The target was a DUF721 domain-containing protein from an unclassified Flavobacterium.

Target sequence: MKRFNDDYSISDVMKEFIKTSNLEKGLNEVQVKELWGSLMGPTIANYTTQIDFHRNILYVALNSAVLKQELLLGKQKIIDLFNKELGKELVKDLIFR

Starting antibody Fv, with VH and VL each numbered sequentially: VH: EVHLQQSGPELVKPGASVKMSCKTSGYTFDRYELHWMKQSHGKSLEWIGGINPEFNIITYNQKFKVRATLTVGRSSSTAYMDLRSLTSEDSAVYYCVRLGNIVTKSKDVWGAGTTVTVSS VL: DIVLTQSPGSLTVSLGQRATISCRASESLDGGGYNYLHWYQQKPGQSPKLLIYRISNLAFGIPARFNGSGSGTDFALTINPVEADDVATYFCQQRHGDSMTFGGGTKLEIK

Predicted complex (target, then binder):
Amino acid sequence: MKRFNDDYSISDVMKEFIKTSNLEKGLNEVQVKELWGSLMGPTIANYTTQIDFHRNILYVALNSAVLKQELLLGKQKIIDLFNKELGKELVKDLIFR
Amino acid sequence: EVHLQQSGPELVKPGASVKMSCKTSGYTFDRYELHWMKQSHGKSLEWIGGINPEFNIITYNQKFKVRATLTVGRSSSTAYMDLRSLTSEDSAVYYCVRLGNIVTKSKDVWGAGTTVTVSS
Amino acid sequence: DIVLTQSPGSLTVSLGQRATISCRASESLDGGGYNYLHWYQQKPGQSPKLLIYRISNLAFGIPARFNGSGSGTDFALTINPVEADDVATYFCQQRHGDSMTFGGGTKLEIK
């Protein structure tokens, strides 16, 4: 949990985002896509060529085979980060294409 | 308050190496990327490389990849850049930058820079 | 690497006028949603400051008289009205994969 004044936790900002957006299934897809860039950071975002969310599975295309291998090693950590920030067990699996 | 304290100026000879530091405070080190930029006097910025500490990802500008090494000391919240085989063209100010995140409304924070002077 | 060409190299305007700075990329920056153009301001003796991210979004605390626009290979920063505090050099920046490059800069002066 972050404790700095200039930085709110991602969970807090995501809750506010939900309050200002139209809710439910379609918003979950938008939320997941927006969360990718925020959680993974600009470097990983810069290599991301496509991101999709279907049937509780996050699909990510990267234009770096080396980065794909590194992220695959941390697959469960990524899933856990997403679900923690979403406040529910929404992402069941992560597949790199 | 987010703060990036960079190491002091360096005066070195051609062919030498320099290792610069960037000690961070006021934020969770692992949650933000830290990048290094070069600015030659009166010129634009060049990106050297960056580290994502959360996932141990290091990326380099190909121009610098052979001569630059980026590392971190997580227990000390400090980033390091080792730049080798220096020439007069490496004389510049080198900045560390913690990149911001729009979801958390955090902004980029720049160090004051480390001046490197390479002289014969 | 993607080359960013800024024009003009320097610009002198009167207080209250509009200033427009152009940035042209050597190839399209339309990519997978994350390869966008940013603008930085650097005042003399200071480190650079982010003004605009992802083409047109104001960074935190940046006044609305700064505006970014463009797409593809052509981008612009507009300052309207120009104030005395705007004396600085302005840089565009792009990120595309493992390429991150900056424009040559545009020096803004008040006459």

Every structure and effect described here came from computational prediction, not from measurement.

The first mutant had leucine in place of VH Phe55, and predicted binding was weaker. The phenylalanine, in CDR-H2, had rested against the target's Met40, Ile44, Leu71, Lys77 and Ile78, a largely hydrophobic patch. With leucine, the antibody could not be placed reliably, which suggested that a smaller side chain covered this patch less well than a broad ring. The starting design remained the parent sequence.

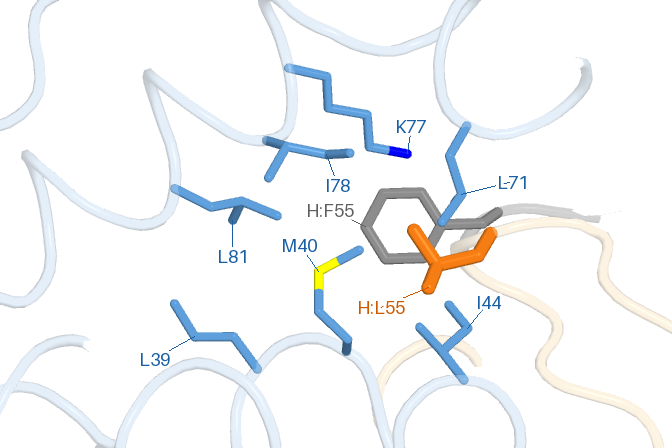
Leucine (orange) in place of VH Phe55 (gray), overlaid on the parent's pose, with target residues in blue, including Met40, Ile44, Leu71, Lys77 and Ile78. Only one of the repeated predictions is pictured each time, with dashes for its possible hydrogen bonds; the description keeps to bonds found in a majority of the models.

Alanine in place of VH Gly26, together with lysine in place of VL Tyr34, left predicted affinity about the same. The glycine had only grazed the target's Phe4, while the CDR-L1 tyrosine had hydrogen-bonded to the backbone of target Lys33 and lain against Trp36 and Thr48. Neither replacement made a lasting contact, and the antibody shifted position, perhaps offsetting the loss. Neither was kept.

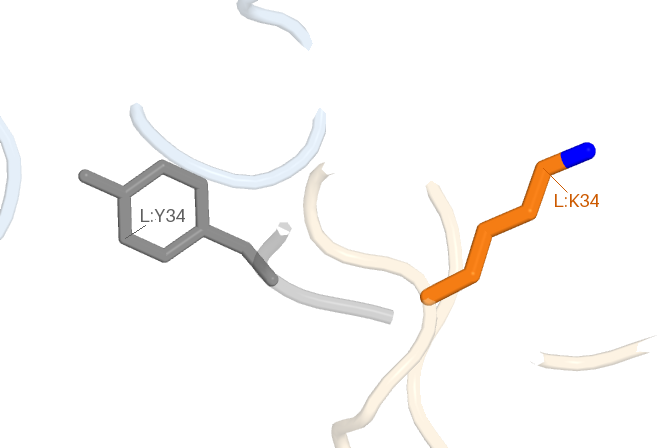
Lysine in place of VL Tyr34, with the parent overlaid on the new pose and no target residue near enough to draw.

Arginine in place of VH Leu99, in CDR-H3, had little effect on predicted binding and was set aside. Both side chains touched the target's Pro42, so arginine's long carbon stem could probably stand in for leucine. VH Val103 also came to rest against target Glu34.

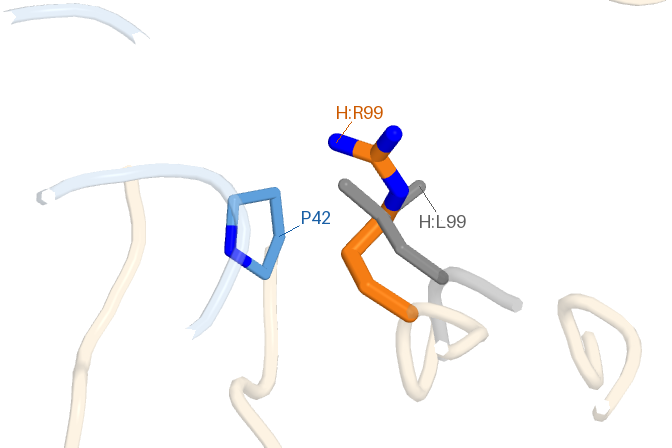
Arginine in place of VH Leu99, beside target Pro42.

With leucine in place of VL Tyr34, predicted affinity held steady. Leucine retained the contact with target Thr48 but lost Trp36 and, having no hydroxyl, the hydrogen bond to the Lys33 backbone. The pose moved again, and the tyrosine seemed dispensable in this background, though it stayed in the parent sequence.

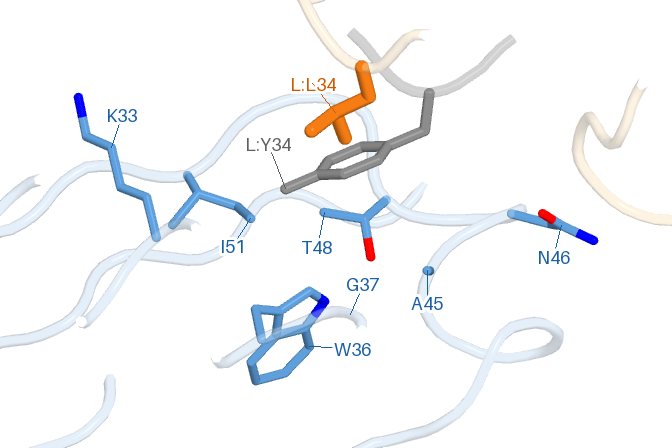
Leucine in place of VL Tyr34, near target Lys33, Trp36 and Thr48.

Tryptophan in place of both VH Tyr32 and VH Ile57 was predicted to destabilize the complex. The CDR-H1 tyrosine had touched and hydrogen-bonded to target Asp7, and the CDR-H2 isoleucine had nestled against Ile44 and Leu67. The mutant yielded no trustworthy pose and was dropped. Either bulky ring might have crowded the interface, but their effects could not be separated.

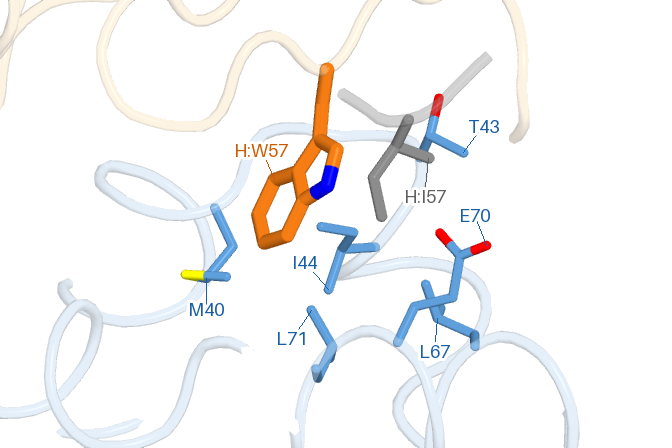
Tryptophan in place of VH Ile57, near target Ile44 and Leu67.

Aspartate in place of VH Asn101 made predicted binding much stronger. This CDR-H3 residue still touched target Ser38 and hydrogen-bonded to its side chain, although the bond to its backbone disappeared. VH Arg31 now bonded to both parts of that serine, and VH Val103 met target Glu34, while VH Phe55 lost Leu71 and VH Thr59 lost Thr43. A carboxylate is a good acceptor for a serine hydroxyl, and its charge may also have helped position the arginine. This mutant became the parent sequence.

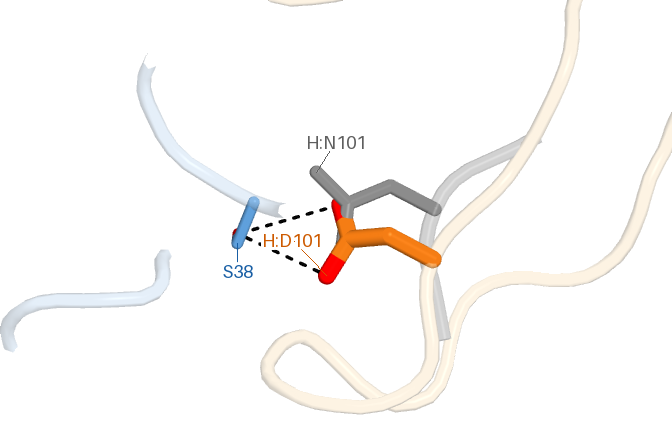
Aspartate in place of VH Asn101, beside target Ser38.

Threonine in place of VH Val103 neither raised nor lowered predicted affinity appreciably. Valine had pressed against the target's Met14, Glu34 and Ser38, whereas the similarly shaped but more polar threonine merely brushed Ile10 and Glu34. VH Arg31 and Glu33 also gave up some contact, but VH Ile102 and VL Tyr34 reached target Gly37, possibly compensating. Valine was retained.

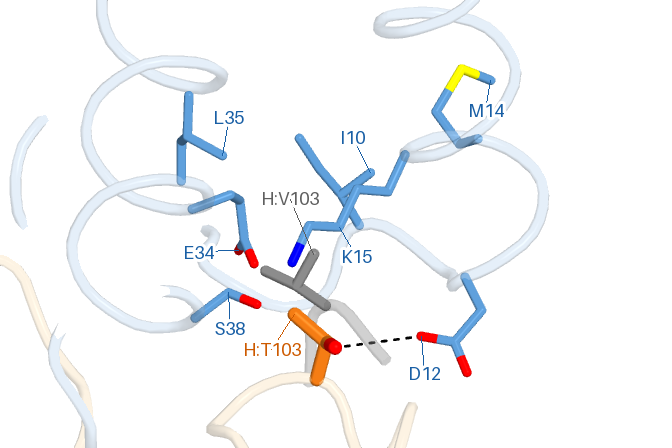
Threonine in place of VH Val103, near target Ile10, Met14, Glu34 and Ser38.

Glycine in place of VH Ile57, paired with arginine in place of VL Tyr34, sharply decreased predicted affinity. The isoleucine had covered target Ile44, and the tyrosine had lain against Lys33, Ala45 and Thr48 while bonding to the Lys33 backbone. No dependable pose emerged, and the pair was discarded. Stripping away a hydrophobic side chain could have been costly, as could a positive charge near the target's lysine, but neither substitution was tested alone.

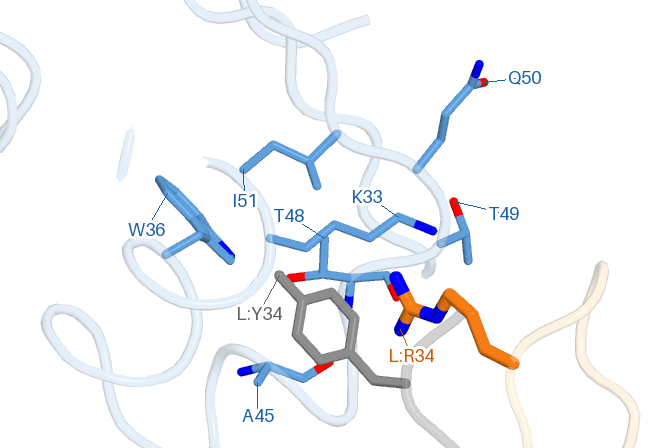
Arginine in place of VL Tyr34, overlaid on the parent's pose near target Lys33, Ala45 and Thr48.

Tryptophan in place of VL Arg95, in CDR-L3, was predicted to stabilize the complex. Arginine had hardly reached the target's Pro42 and Asn46, but tryptophan settled against both and against Thr43. Its flat ring probably suited this uncharged stretch of helix, since aromatic faces stack well on proline. Elsewhere, VH Thr28 gained a hydrogen bond to target Asp7 and VL Tyr34 touched Gly37, while VH Arg98 lost its salt bridge to Asp7, VH Lys105 left Phe4 and VL Asp98 left Tyr47. The tryptophan joined the parent sequence.

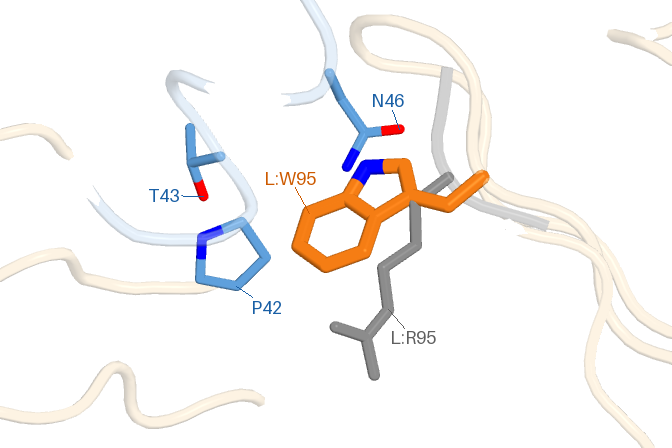
Tryptophan in place of VL Arg95, with target Pro42, Thr43 and Asn46.

Threonine in place of VH Gly26 and histidine in place of VL Tyr36 were together expected to hurt binding. The glycine had only skimmed target Asn5 and Asp7, and neither the tyrosine nor the two replacements held a consistent contact, so direct contacts did not explain the result. Farther off, VL Phe60 met target Arg3, but VL Arg54 lost a salt bridge to Glu34, VH Thr28 its bond to Asp7, and VH Val103 its contact with Phe17. The parent sequence stood.

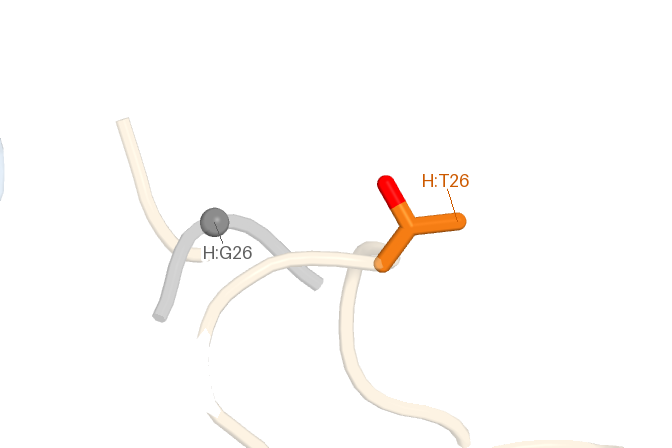
Threonine in place of VH Gly26, with the parent overlaid on the new pose and no target residue within drawing range.

Leucine in place of VH Glu54, with phenylalanine in place of VL Tyr36, left predicted binding essentially unchanged. The CDR-H2 leucine gave up glutamate's salt bridge to target Lys77, yet still lay along that lysine and bonded to it through the backbone. Neither aromatic residue at VL position 36 engaged the target steadily. The charge pair thus appeared optional, as exposed salt bridges often are. Neither substitution was adopted.

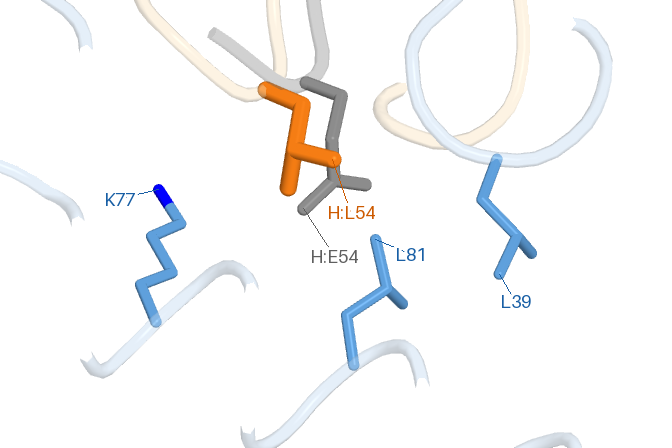
Leucine in place of VH Glu54, near target Leu39, Lys77 and Leu81.

Predicted affinity decreased with histidine in place of VL Trp95. The smaller ring still touched target Pro42 and Asn46, and the residue even added hydrogen bonds to Asn46, but it no longer covered Thr43. VH Thr28 also lost its hold on target Asp7, and VH Val103 on Phe17. Broad coverage seemed to matter more here than extra polar bonds, and tryptophan stayed.

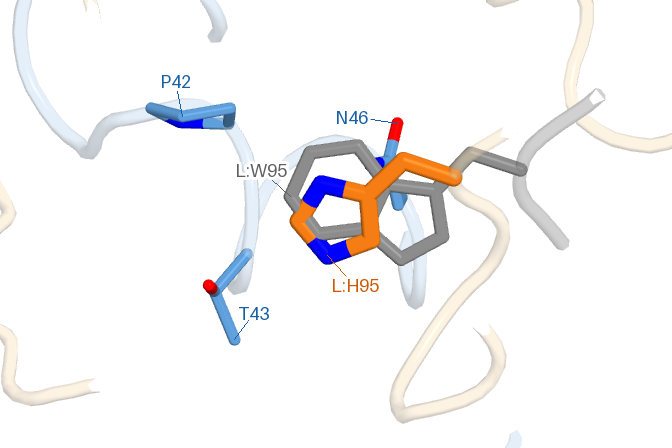
Histidine in place of VL Trp95, with target Pro42, Thr43 and Asn46.

Leucine in place of VL Gly97, in CDR-L3, made no real difference to predicted binding. It exchanged glycine's backbone hydrogen bond with the target's Asn46 backbone for a side-chain contact with Tyr47. VH Phe55 regained target Leu71, and VH Thr28 lost Asp7. The trade looked roughly even, and the parent sequence was unchanged.

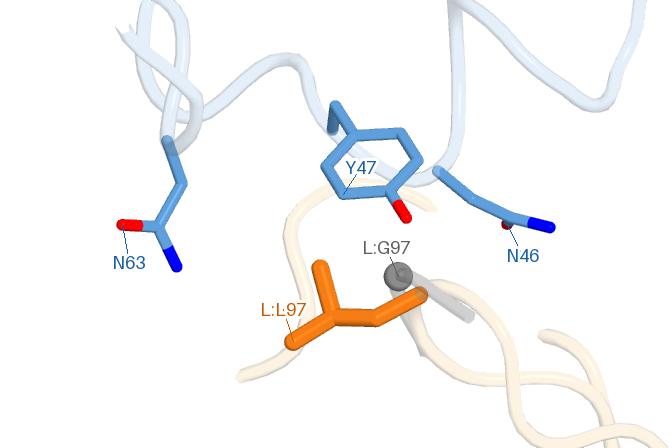
Leucine in place of VL Gly97, near target Asn46, Tyr47 and Asn63.

For leucine in place of VL Gly33, in CDR-L1, predicted affinity stayed level. The backbone kept its hydrogen bond to target Lys33 but lost the one to the Thr48 backbone, and the new side chain leaned on both residues. VH Ile102 and Thr104 picked up target Gly37 and Val13, while VH Arg31 released Ser38 and VH Val103 released Phe17. Gains and losses apparently balanced, and the mutant was not taken forward.

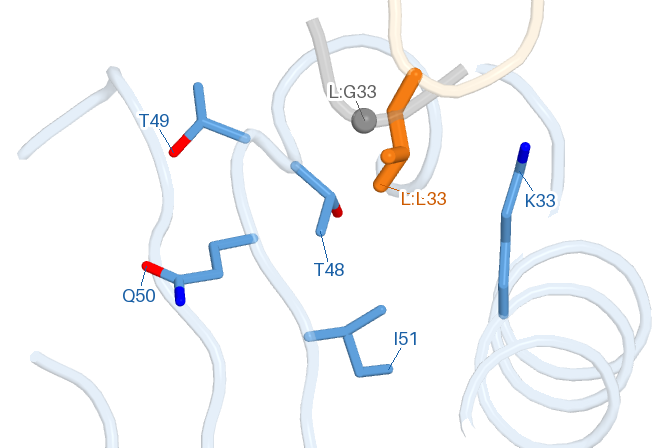
Leucine in place of VL Gly33, beside target Lys33 and Thr48 through Ile51.

Methionine in place of VH Leu99 was expected neither to help nor to hurt binding, so leucine remained. Methionine touched target Pro42 just as leucine and arginine had, and VL Asn35 gained a contact with target Asn46. The position seemed to accept a range of long side chains.

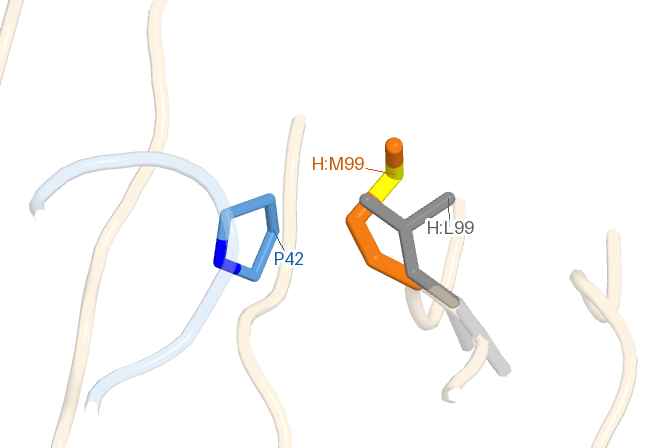
Methionine in place of VH Leu99, beside target Pro42.

With aspartate in place of VH Glu54 and leucine in place of VH Phe55, predicted binding was far weaker. Aspartate preserved the salt bridge to target Lys77 but not the close packing or the backbone hydrogen bond. Leucine only grazed Met40, Ile44 and Lys77, and lost Ile78. The antibody shifted, and VH Thr28 and Arg31 lost their bonds to target Asp7 and Ser38. The earlier single mutant made the missing phenylalanine a likely contributor, though the shorter acid may have added to the damage. Both substitutions were rejected.

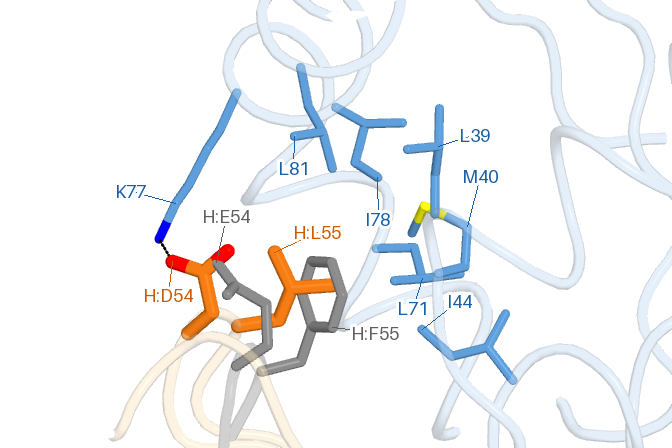
Aspartate and leucine in place of VH Glu54 and Phe55, near target Met40, Ile44, Lys77 and Ile78.

Leucine in place of both VL Gly33 and VL Gly97 increased predicted affinity. VL Leu33 lay against target Lys33 and Thr48, keeping the backbone bond to Lys33 but not the one to Thr48. VL Leu97 rested on Tyr47, this time with a backbone hydrogen bond to Asn46 as well. VH Thr28 lost target Asp7. Each leucine had been neutral alone, so the gain belonged to the pair, perhaps because they braced the same stretch of target from two loops. Both entered the parent sequence.

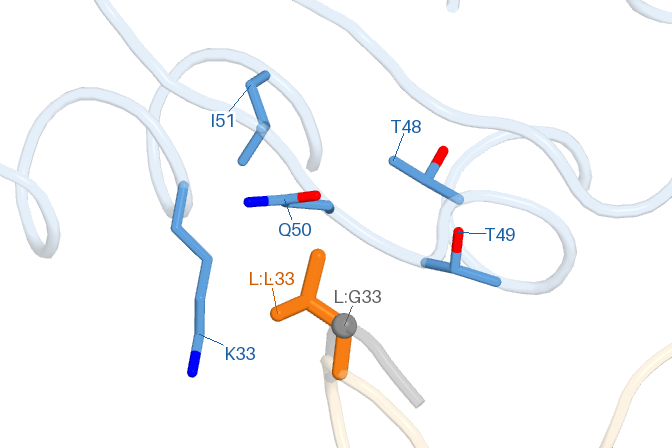
Leucine in place of VL Gly33 in the double mutant, with target Lys33 and Thr48 through Ile51.

Isoleucine in place of VL Leu33, combined with leucine in place of VL Tyr34, was predicted to destabilize the complex. Isoleucine spread beyond target Lys33 and Thr48 to Thr49, Gln50 and Ile51, moving its backbone bond from Lys33 to Thr48. The leucine lost tyrosine's hydrogen bonds to the Lys33 and Gly37 backbones and scarcely reached those residues or Ala45. VH Ile57 regained target Leu67, and VL Arg54 moved away from the like charge of Lys33, yet these gains were not enough. The tyrosine may have come to matter more in this background, but the isoleucine could also have been responsible. Neither was kept.

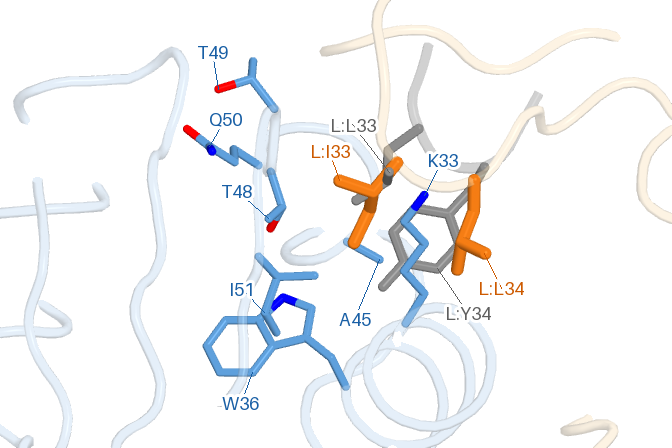
Isoleucine and leucine in place of VL Leu33 and Tyr34, near target Lys33, Ala45 and Thr48 through Ile51.

The best design overall carried VH Asp101 and VL Leu33, Trp95 and Leu97. Its interface was modelled with confidence, and its predicted binding was much stronger than that of the starting antibody.

Final sequence: VH: EVHLQQSGPELVKPGASVKMSCKTSGYTFDRYELHWMKQSHGKSLEWIGGINPEFNIITYNQKFKVRATLTVGRSSSTAYMDLRSLTSEDSAVYYCVRLGDIVTKSKDVWGAGTTVTVSS VL: DIVLTQSPGSLTVSLGQRATISCRASESLDGGLYNYLHWYQQKPGQSPKLLIYRISNLAFGIPARFNGSGSGTDFALTINPVEADDVATYFCQQWHLDSMTFGGGTKLEIK

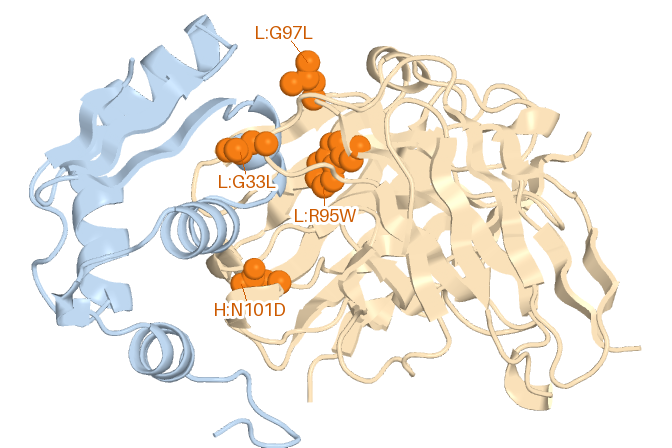
The final complex, with the target pale blue, the antibody pale orange and the substituted side chains as orange spheres.

The predictions favored a binder that gripped the target from Ser38 to Thr48 and covered the neighboring hydrophobic patch. At VH position 101, they preferred aspartate beside target Ser38, with VH Arg31 bonding to the same serine. They favored large aromatic rings at two sites: VH Phe55 against target Met40, Ile44, Lys77 and Ile78, and VL Trp95 over Pro42, Thr43 and Asn46. Leucines at VL positions 33 and 97 helped as a pair, reaching target Lys33, Thr48 and Tyr47. VH Glu33 and Asn52, never varied, supplied hydrogen bonds to target Thr43 and the Met40 backbone.

VH positions 99 and 103 tolerated the replacements tried, and VH position 54 could do without its charge. The models argued against smaller side chains at VH position 55 and VL position 95, even where a polar bond was gained. More tentatively, since the evidence came from double mutants, they favored keeping a medium-sized hydrophobic residue at VH position 57, avoiding glycine or tryptophan there, and leaving VL Tyr34 in place once leucine sat beside it.